# Redesigning a nanobody against a Bacillales glutaredoxin family protein

Target sequence: MENKKITVYFSDYCGHCANLKAWLTKKGVPFKAINTENPEVTKELKKRGVTAVPFTIIEDELTGEKDEIIGFNQKKFENICF

Starting nanobody, numbered sequentially along the chain: QVQLVETGGGLVQPGGSLRLSCTASGFTFSIYYEYWVRQAPGKGLEWLSGISVRSGSTSYARSVKGRFTISRDNAKNTLYLQMNSLQPDDTAVYFCVKLADDGRGYVSSFYWGQGTQVTVSS

Backbone model:
């Protein structure tokens, strides 16, 4: 858990995004939130093959290993972060 | 087969008006938010106006407030952008975008139309 950098791409109109952010907050997990209101953000995600939110990048700051999660999948988050 | 098709673009003189339409088909999911974005030649994407489907609340970028009006017709499943007092700086490709829950993976997906060209010139 320590040494993980978590970035969440979200929309204010996305209930799943709100649920993920609330769940991370309840778990005491810090994260950076990037709002897709700016269409350049959505365009950049599309270049990565990502057309949906929430989208999460988890970087292990010690190893540089990156994991990506599309959607609010609690089991996937638990497997990677916990 | 989700489809978004923009129509209503074209060539118009400065000061003129156009009404863009975006017709959606193949959506069996909840649509949360619909909006218009434009891209002028050599420029980035600019968000213009959005409408929350649930509440009907609308919002506008400062560059178009007072000139553009977003609306929808639920019976026709069609989003509109009424554009008045058009100027050369409004020349762009205009896209409609919808944010919808597709029932998979606890996600909301962005769906883009192909765009329609608006050219404002003498």
């Amino acid at each position: 858990m320590e040494n993980k950098k978590i970035t969440v791409y979200f929309s204010d109109y996305c209930g799943h995004c709100a649920n993920l952010k609330a769940w991370l907050t309840k778990k005491g997990v810090p994260f950076k939130a990037i709002n897709t209101e700016n269409p350049e953000v959505t365009k950049e995600l599309k270049k990565r093959g990502v057309t949906a939110v929430p989208f999460t990048i988890i970087e292990d700051e010690l190893t540089g290993e990156k994991d990506e999660i599309i959607g609010f999948n609690q089991k996937k988050f638990e497997n990677i972060c916990f | 087969q989700v489809q978004l098709v923009e129509t209503g673009g074209g060539l118009v003189q400065p000061g003129g008006s156009l009404r863009l339409s975006c017709t959606a088909s193949g959506f069996t999911f909840s649509i949360y938010y619909e909006y218009w974005v434009r891209q002028a030649p050599g420029k980035g994407l600019e968000w213009l106006s959005g409408i929350s489907v649930r509440s009907g609340s609308t919002s506008y970028a400062r560059s178009v407030k007072g000139r553009f009006t977003i609306s929808r017709d639920n019976a026709k499943n069609t989003l509109y952008l009424q554009m008045n007092s058009l100027q050369p700086d409004d020349t762009a490709v205009y896209f409609c975008v919808k944010l919808a829950d597709d029932g998979r993976g606890y996600v909301s997906s962005f769906y883009w139309g192909q765009g329609t060209q608006v050219t404002v010139s003498s």

All structures and binding outcomes here were computed rather than measured.

## Ser52Thr and Leu99Phe

In simulations of the complex, the Ser52Thr and Leu99Phe design bound less favorably than the starting nanobody, which remained the current lead. Both original residues rested against target Tyr13. Thr52, in CDR2, kept that contact, while Phe99, in CDR3, traded it for target Ser11 and Val53. That trade may have been costly, although this design did not separate the replacements.

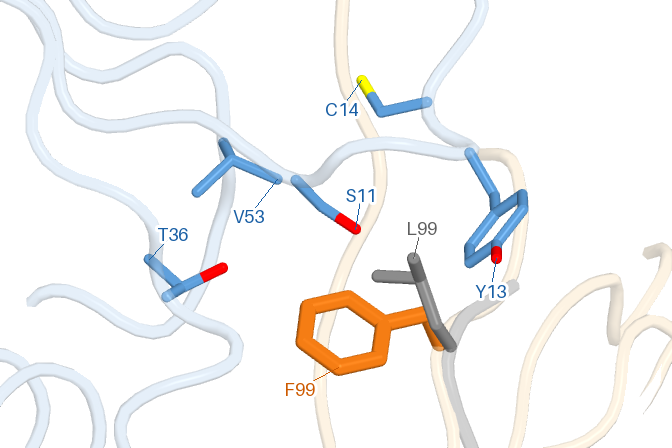
Leu99Phe, with the old side chain gray, the new one orange, and target Ser11, Tyr13 and Val53 blue. Dashes in these pictures mark polar contacts in a single prediction; the text counts only contacts that most of the models share.

## Tyr33Ile

Introducing Tyr33Ile was predicted to impair binding severely. In CDR1, Tyr33 had leaned on target Tyr13, and with isoleucine the nanobody could not be placed reliably. A shorter, branched side chain probably could not reproduce the contact between two aromatic rings.

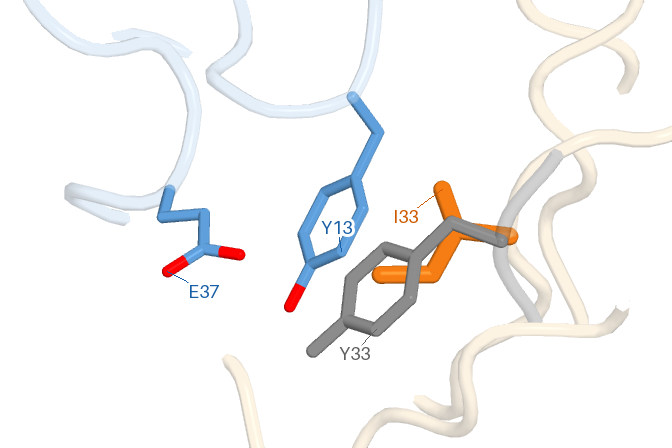
Tyr33Ile beside target Tyr13 and Glu37.

## Leu99Tyr

Leu99Tyr made the nanobody a worse predicted binder. The new tyrosine left target Tyr13 to touch Ser11 and hydrogen-bond with Thr36. Binder Tyr32 picked up target Tyr13, while binder Phe110 shifted its packing from target Thr36 and Val53 to target Leu45 and Thr51. The added hydrogen bond apparently did not repay this rearrangement.

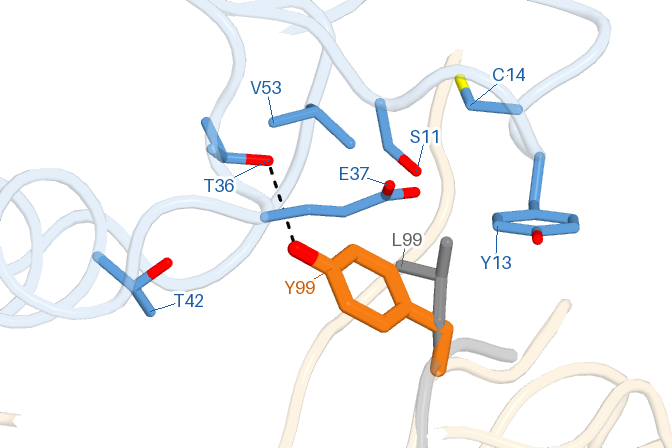
Leu99Tyr among target Ser11, Tyr13, Thr36 and Val53.

## Phe110Arg

The computed verdict on Phe110Arg was a large loss. This CDR3 phenylalanine had nestled against target Thr36, Thr42 and Val53, with a backbone hydrogen bond to Thr51. The arginine design had no dependable binding geometry, plausibly because a charged side chain suited those methyl-bearing residues poorly.

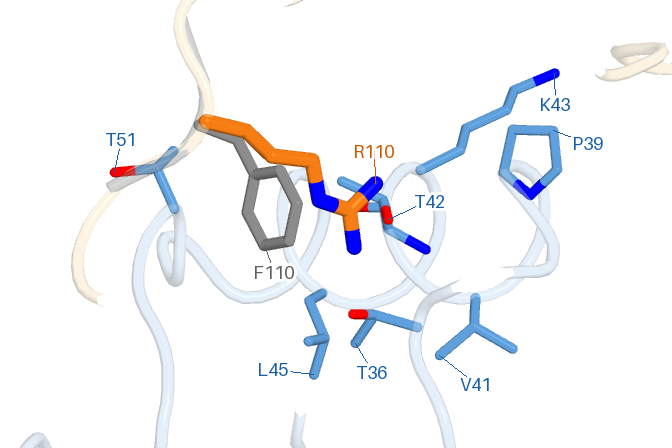
Phe110Arg overlaid on the earlier pose, near target Thr36, Thr42 and Thr51.

## Tyr32Ala and Tyr106Phe

The modelled design with Tyr32Ala and Tyr106Phe bound far less favorably than the current lead. Tyr32 in CDR1 had only grazed target Tyr13, whereas Tyr106 in CDR3 held target Phe72 through packing and a backbone hydrogen bond. No trustworthy complex emerged to show which replacement did the damage.

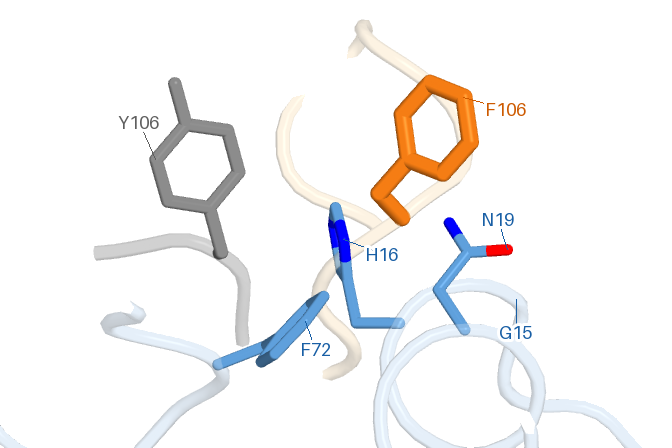
Tyr106Phe overlaid on the earlier pose, near target His16 and Phe72.

## Ser109Phe

Adding Ser109Phe improved predicted binding, and this design became the current lead. The CDR3 serine had hardly reached target Thr51 and Ala52, but phenylalanine settled against Ala52, probably covering nonpolar surface that serine left exposed. Nearby, binder Val107 exchanged target Ile70 for Gly71.

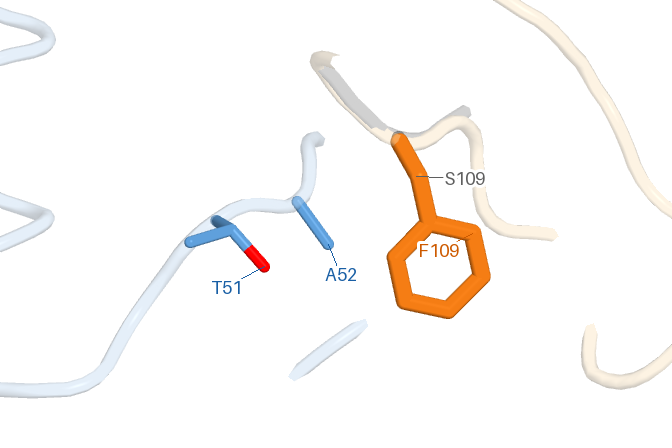
Ser109Phe beside target Thr51 and Ala52.

## Leu99Met and Phe110Asp

Leu99Met with Phe110Asp made predicted binding much worse. The original residues had covered target Tyr13 and the Thr36, Thr42 and Val53 patch, respectively, and the new design found no reliable placement. Burying aspartate's charge would probably be expensive, though methionine may also have contributed.

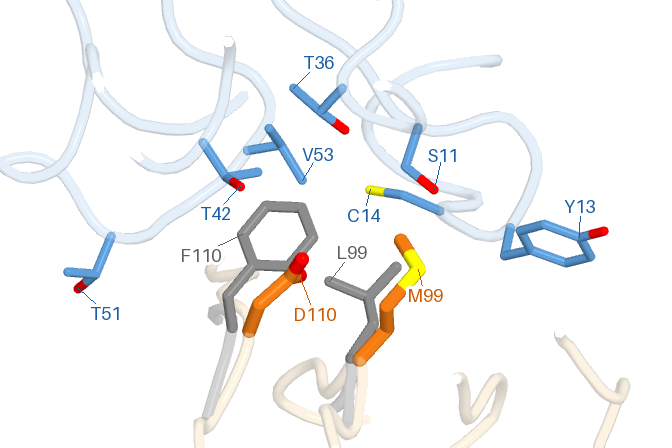
Leu99Met and Phe110Asp overlaid on the earlier pose, near target Tyr13, Thr42 and Val53.

## Tyr33Arg and Ser108Gly

For Tyr33Arg with Ser108Gly, the prediction was a heavy loss. Tyr33 had contacted target Tyr13, and Ser108 in CDR3 had paired its backbone with target Val53. The resulting complex was too uncertain to interpret. Losing the ring, loosening the loop with glycine, or both could have been responsible.

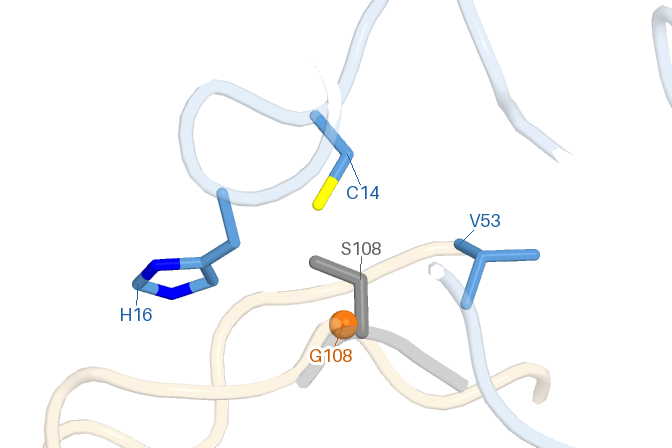
Ser108Gly near target Cys14, His16 and Val53.

## Ser108Trp and Phe110Leu

In simulations, Ser108Trp with Phe110Leu bound far less favorably than the current lead. The old residues had made backbone hydrogen bonds to target Val53 and Thr51, respectively, and the design gave no credible pose. Tryptophan may have crowded this close approach, while leucine may have underfilled the phenylalanine's place.

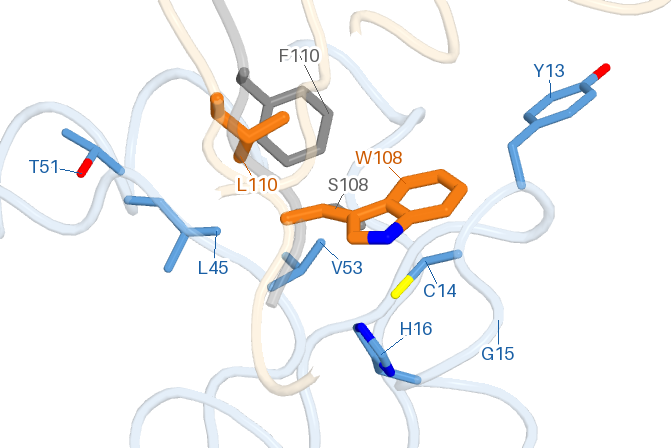
Ser108Trp and Phe110Leu near target Cys14, Thr51 and Val53.

## Tyr33Leu and Leu99Tyr

Introduced together, Tyr33Leu and Leu99Tyr sharply impaired modelled binding. Both original side chains had pressed on target Tyr13, and their successors could not be positioned with confidence. Changes at either position had already hurt separately, so both may have mattered.

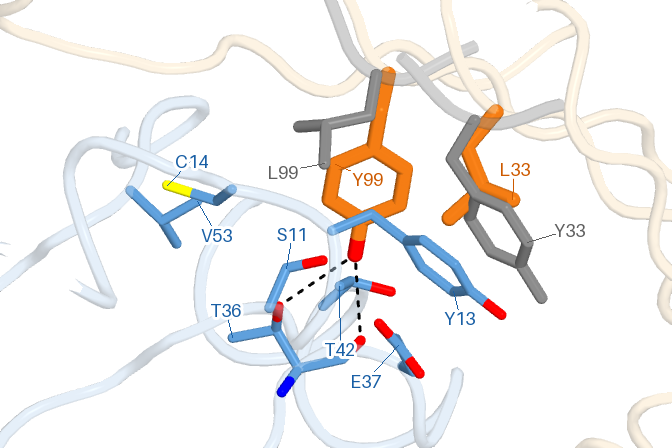
Tyr33Leu and Leu99Tyr around target Tyr13, Thr36 and Glu37.

## Val107Leu and Phe110Ser

Val107Leu and Phe110Ser produced a far poorer predicted binder. Val107 had touched target Gly71, and Phe110 had covered the target's threonine and valine patch. No convincing complex formed, as in the other designs lacking Phe110. That cast suspicion on the small, polar serine without clearing Leu107.

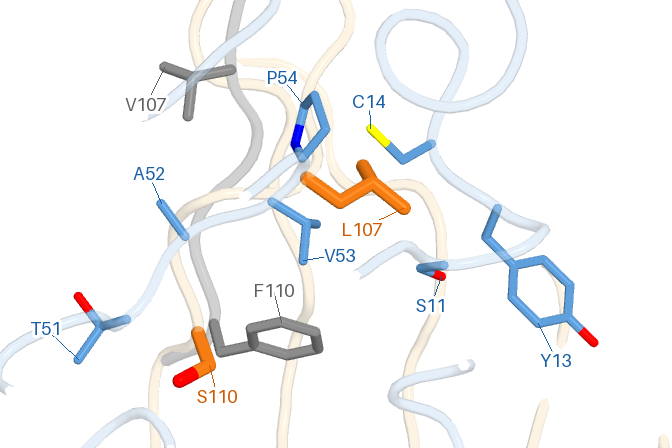
Val107Leu and Phe110Ser overlaid on the earlier pose, near target Thr51, Ala52 and Val53.

## Tyr106Phe and Phe109Tyr

Tyr106Phe with Phe109Tyr registered a computed gain, and both were carried into the current lead. Phe106 kept the packing and backbone bond with target Phe72 and also reached His16, while Tyr109 stayed on target Ala52. One ring lost a hydroxyl and the other gained one, and either change could have helped.

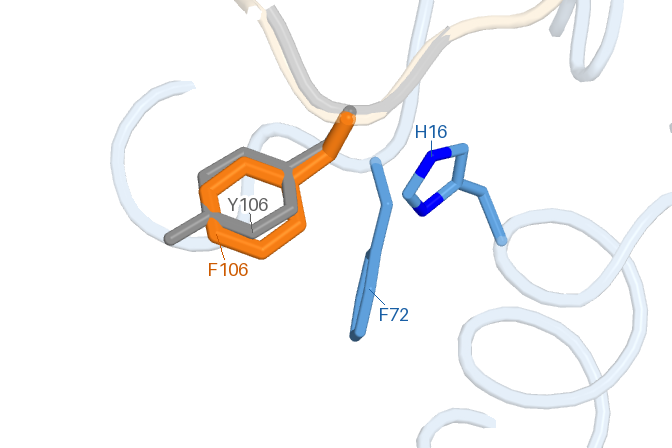
Tyr106Phe beside target His16 and Phe72.

## Phe106Ala

The modelled Phe106Ala design bound about as favorably as the current lead, which kept Phe106. Alanine still touched target His16 and Phe72 and preserved the hydrogen bond to Phe72. This suggested that the backbone mattered more here than the ring.

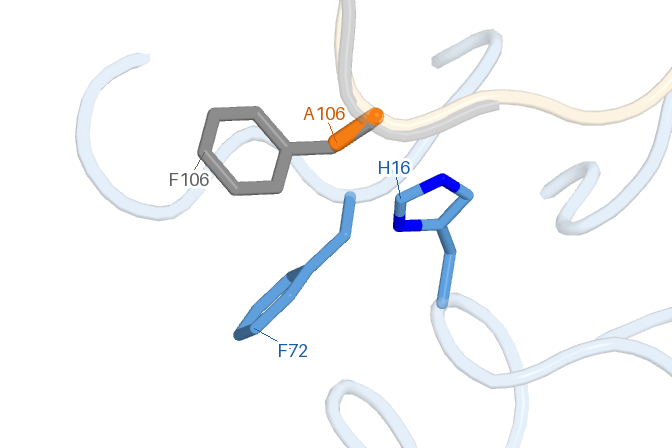
Phe106Ala beside target His16 and Phe72.

## Tyr32Val

Introducing Tyr32Val improved predicted binding, so valine joined the current lead. Tyr32 had by then come to rest on target Tyr13, which valine only skimmed. The contacts did not explain the gain, nor why the earlier design containing Ala32 had fared so badly.

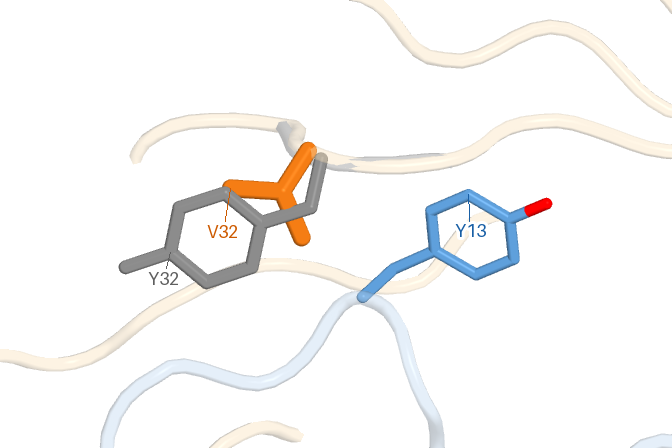
Tyr32Val beside target Tyr13.

## Gly103Glu

Gly103Glu left predicted binding essentially unchanged and was not kept. Both residues at this CDR3 position merely brushed target His16, so the added charge apparently found no useful partner.

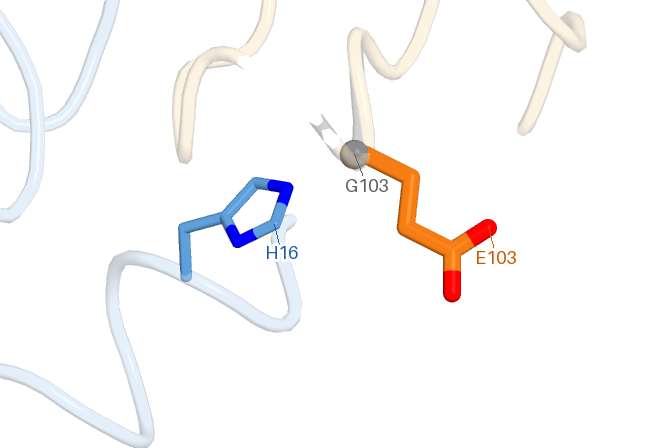
Gly103Glu near target His16.

## Leu99Thr

The computed result for Leu99Thr was a large loss. Leucine had lain against target Tyr13, but threonine made no lasting target contact, probably because it was too short and polar. A new contact between binder Phe110 and target Ala52 did not compensate.

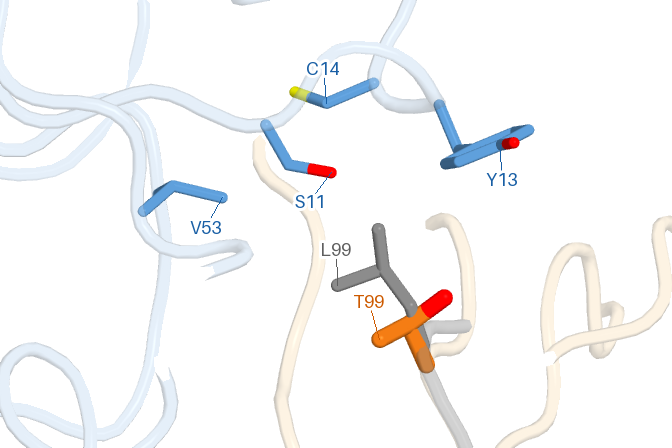
Leu99Thr near target Ser11, Tyr13 and Val53.

## Ser108Leu

In simulations, the Ser108Leu design bound much less favorably than the current lead. Leucine retained serine's contact with target Cys14 and its backbone bond to Val53, yet binder Leu99 lost target Tyr13. The extra bulk seemingly disturbed neighboring packing while preserving its own.

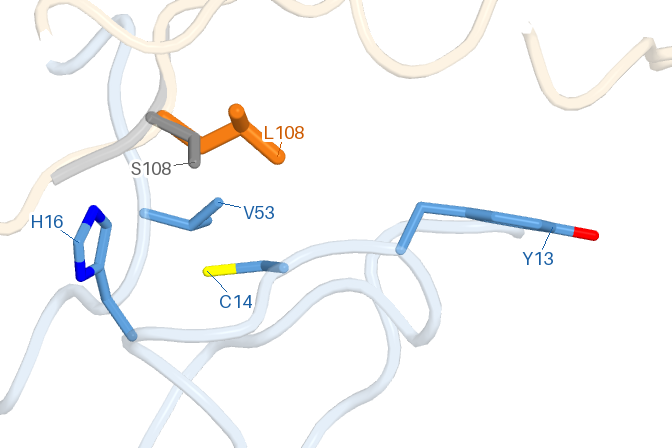
Ser108Leu among target Tyr13, Cys14 and Val53.

## Ser52Thr

On its own, Ser52Thr had no appreciable effect on predicted binding, and serine stayed. Both side chains met target Tyr13, so the extra methyl seemed tolerated. This pointed to Leu99Phe as the first design's problem, although the surrounding sequence had since changed.

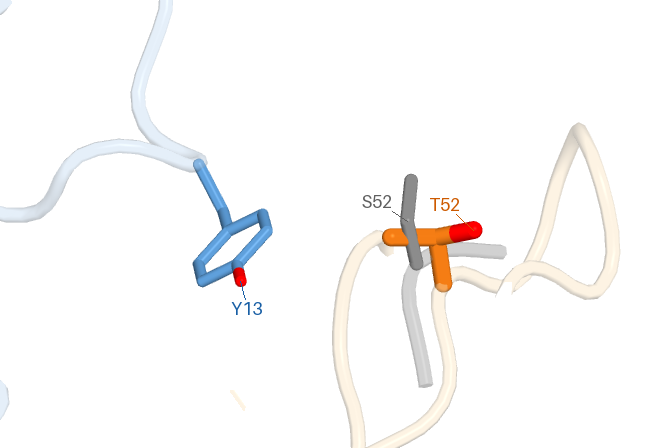
Ser52Thr beside target Tyr13.

## Leu99His

Leu99His made the nanobody a much worse predicted binder. Histidine gave up target Tyr13 for glancing contacts with Ser11 and Thr36. Binder Phe106, Val107 and Phe110 lost target His16, Gly71 and Thr36, respectively. In exchange, binder Tyr33 reached target Glu37, Val107 reached target Ala52, and the Gly105 backbone bonded to target His16. The polar ring appeared to unsettle CDR3 without replacing leucine's packing.

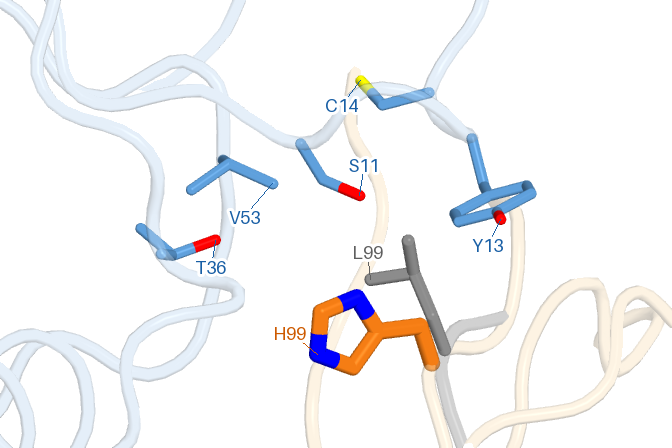
Leu99His near target Ser11, Tyr13 and Thr36.

## The final design: Tyr32Val, Tyr106Phe and Ser109Tyr

The best design combined Tyr32Val, Tyr106Phe and Ser109Tyr, the last reached by way of phenylalanine. It was predicted to bind far better than the starting nanobody, with a confidently modelled interface.

Final sequence: QVQLVETGGGLVQPGGSLRLSCTASGFTFSIVYEYWVRQAPGKGLEWLSGISVRSGSTSYARSVKGRFTISRDNAKNTLYLQMNSLQPDDTAVYFCVKLADDGRGFVSYFYWGQGTQVTVSS

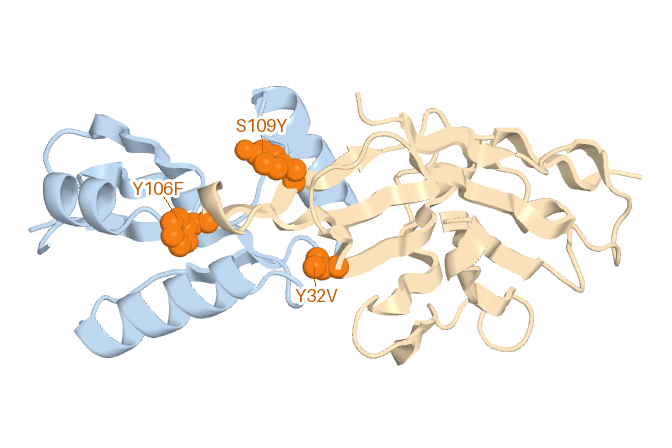
The final complex, with the target pale blue, the binder pale orange and the changed side chains as orange spheres.

## What this target wants from a binder

The predictions favored surrounding target Tyr13 with an aromatic Tyr33, a small serine or threonine at binder position 52, and an aliphatic Leu99. Phenylalanine, tyrosine, threonine and histidine at 99 all lost that contact.

They also favored a CDR3 whose backbone paired with target Phe72, Val53 and Thr51 through binder positions 106, 108 and 110. Position 106 accepted alanine or phenylalanine, 108 did best as a small serine, and 110 as a phenylalanine over target Thr36, Thr42 and Val53. An aromatic ring at 109, against target Ala52, helped, as did valine at 32.

Other contacts persisted but were never tested by replacement: framework Val37, Leu45 and Trp47 around target Pro39, Trp112 on target Thr42, and the hydrogen bond from binder Asp101 to target His16.

The predictions argued against removing the rings at 33 and 110, putting charge at 110, enlarging Ser108, or trading Leu99's hold on target Tyr13 for new contacts elsewhere.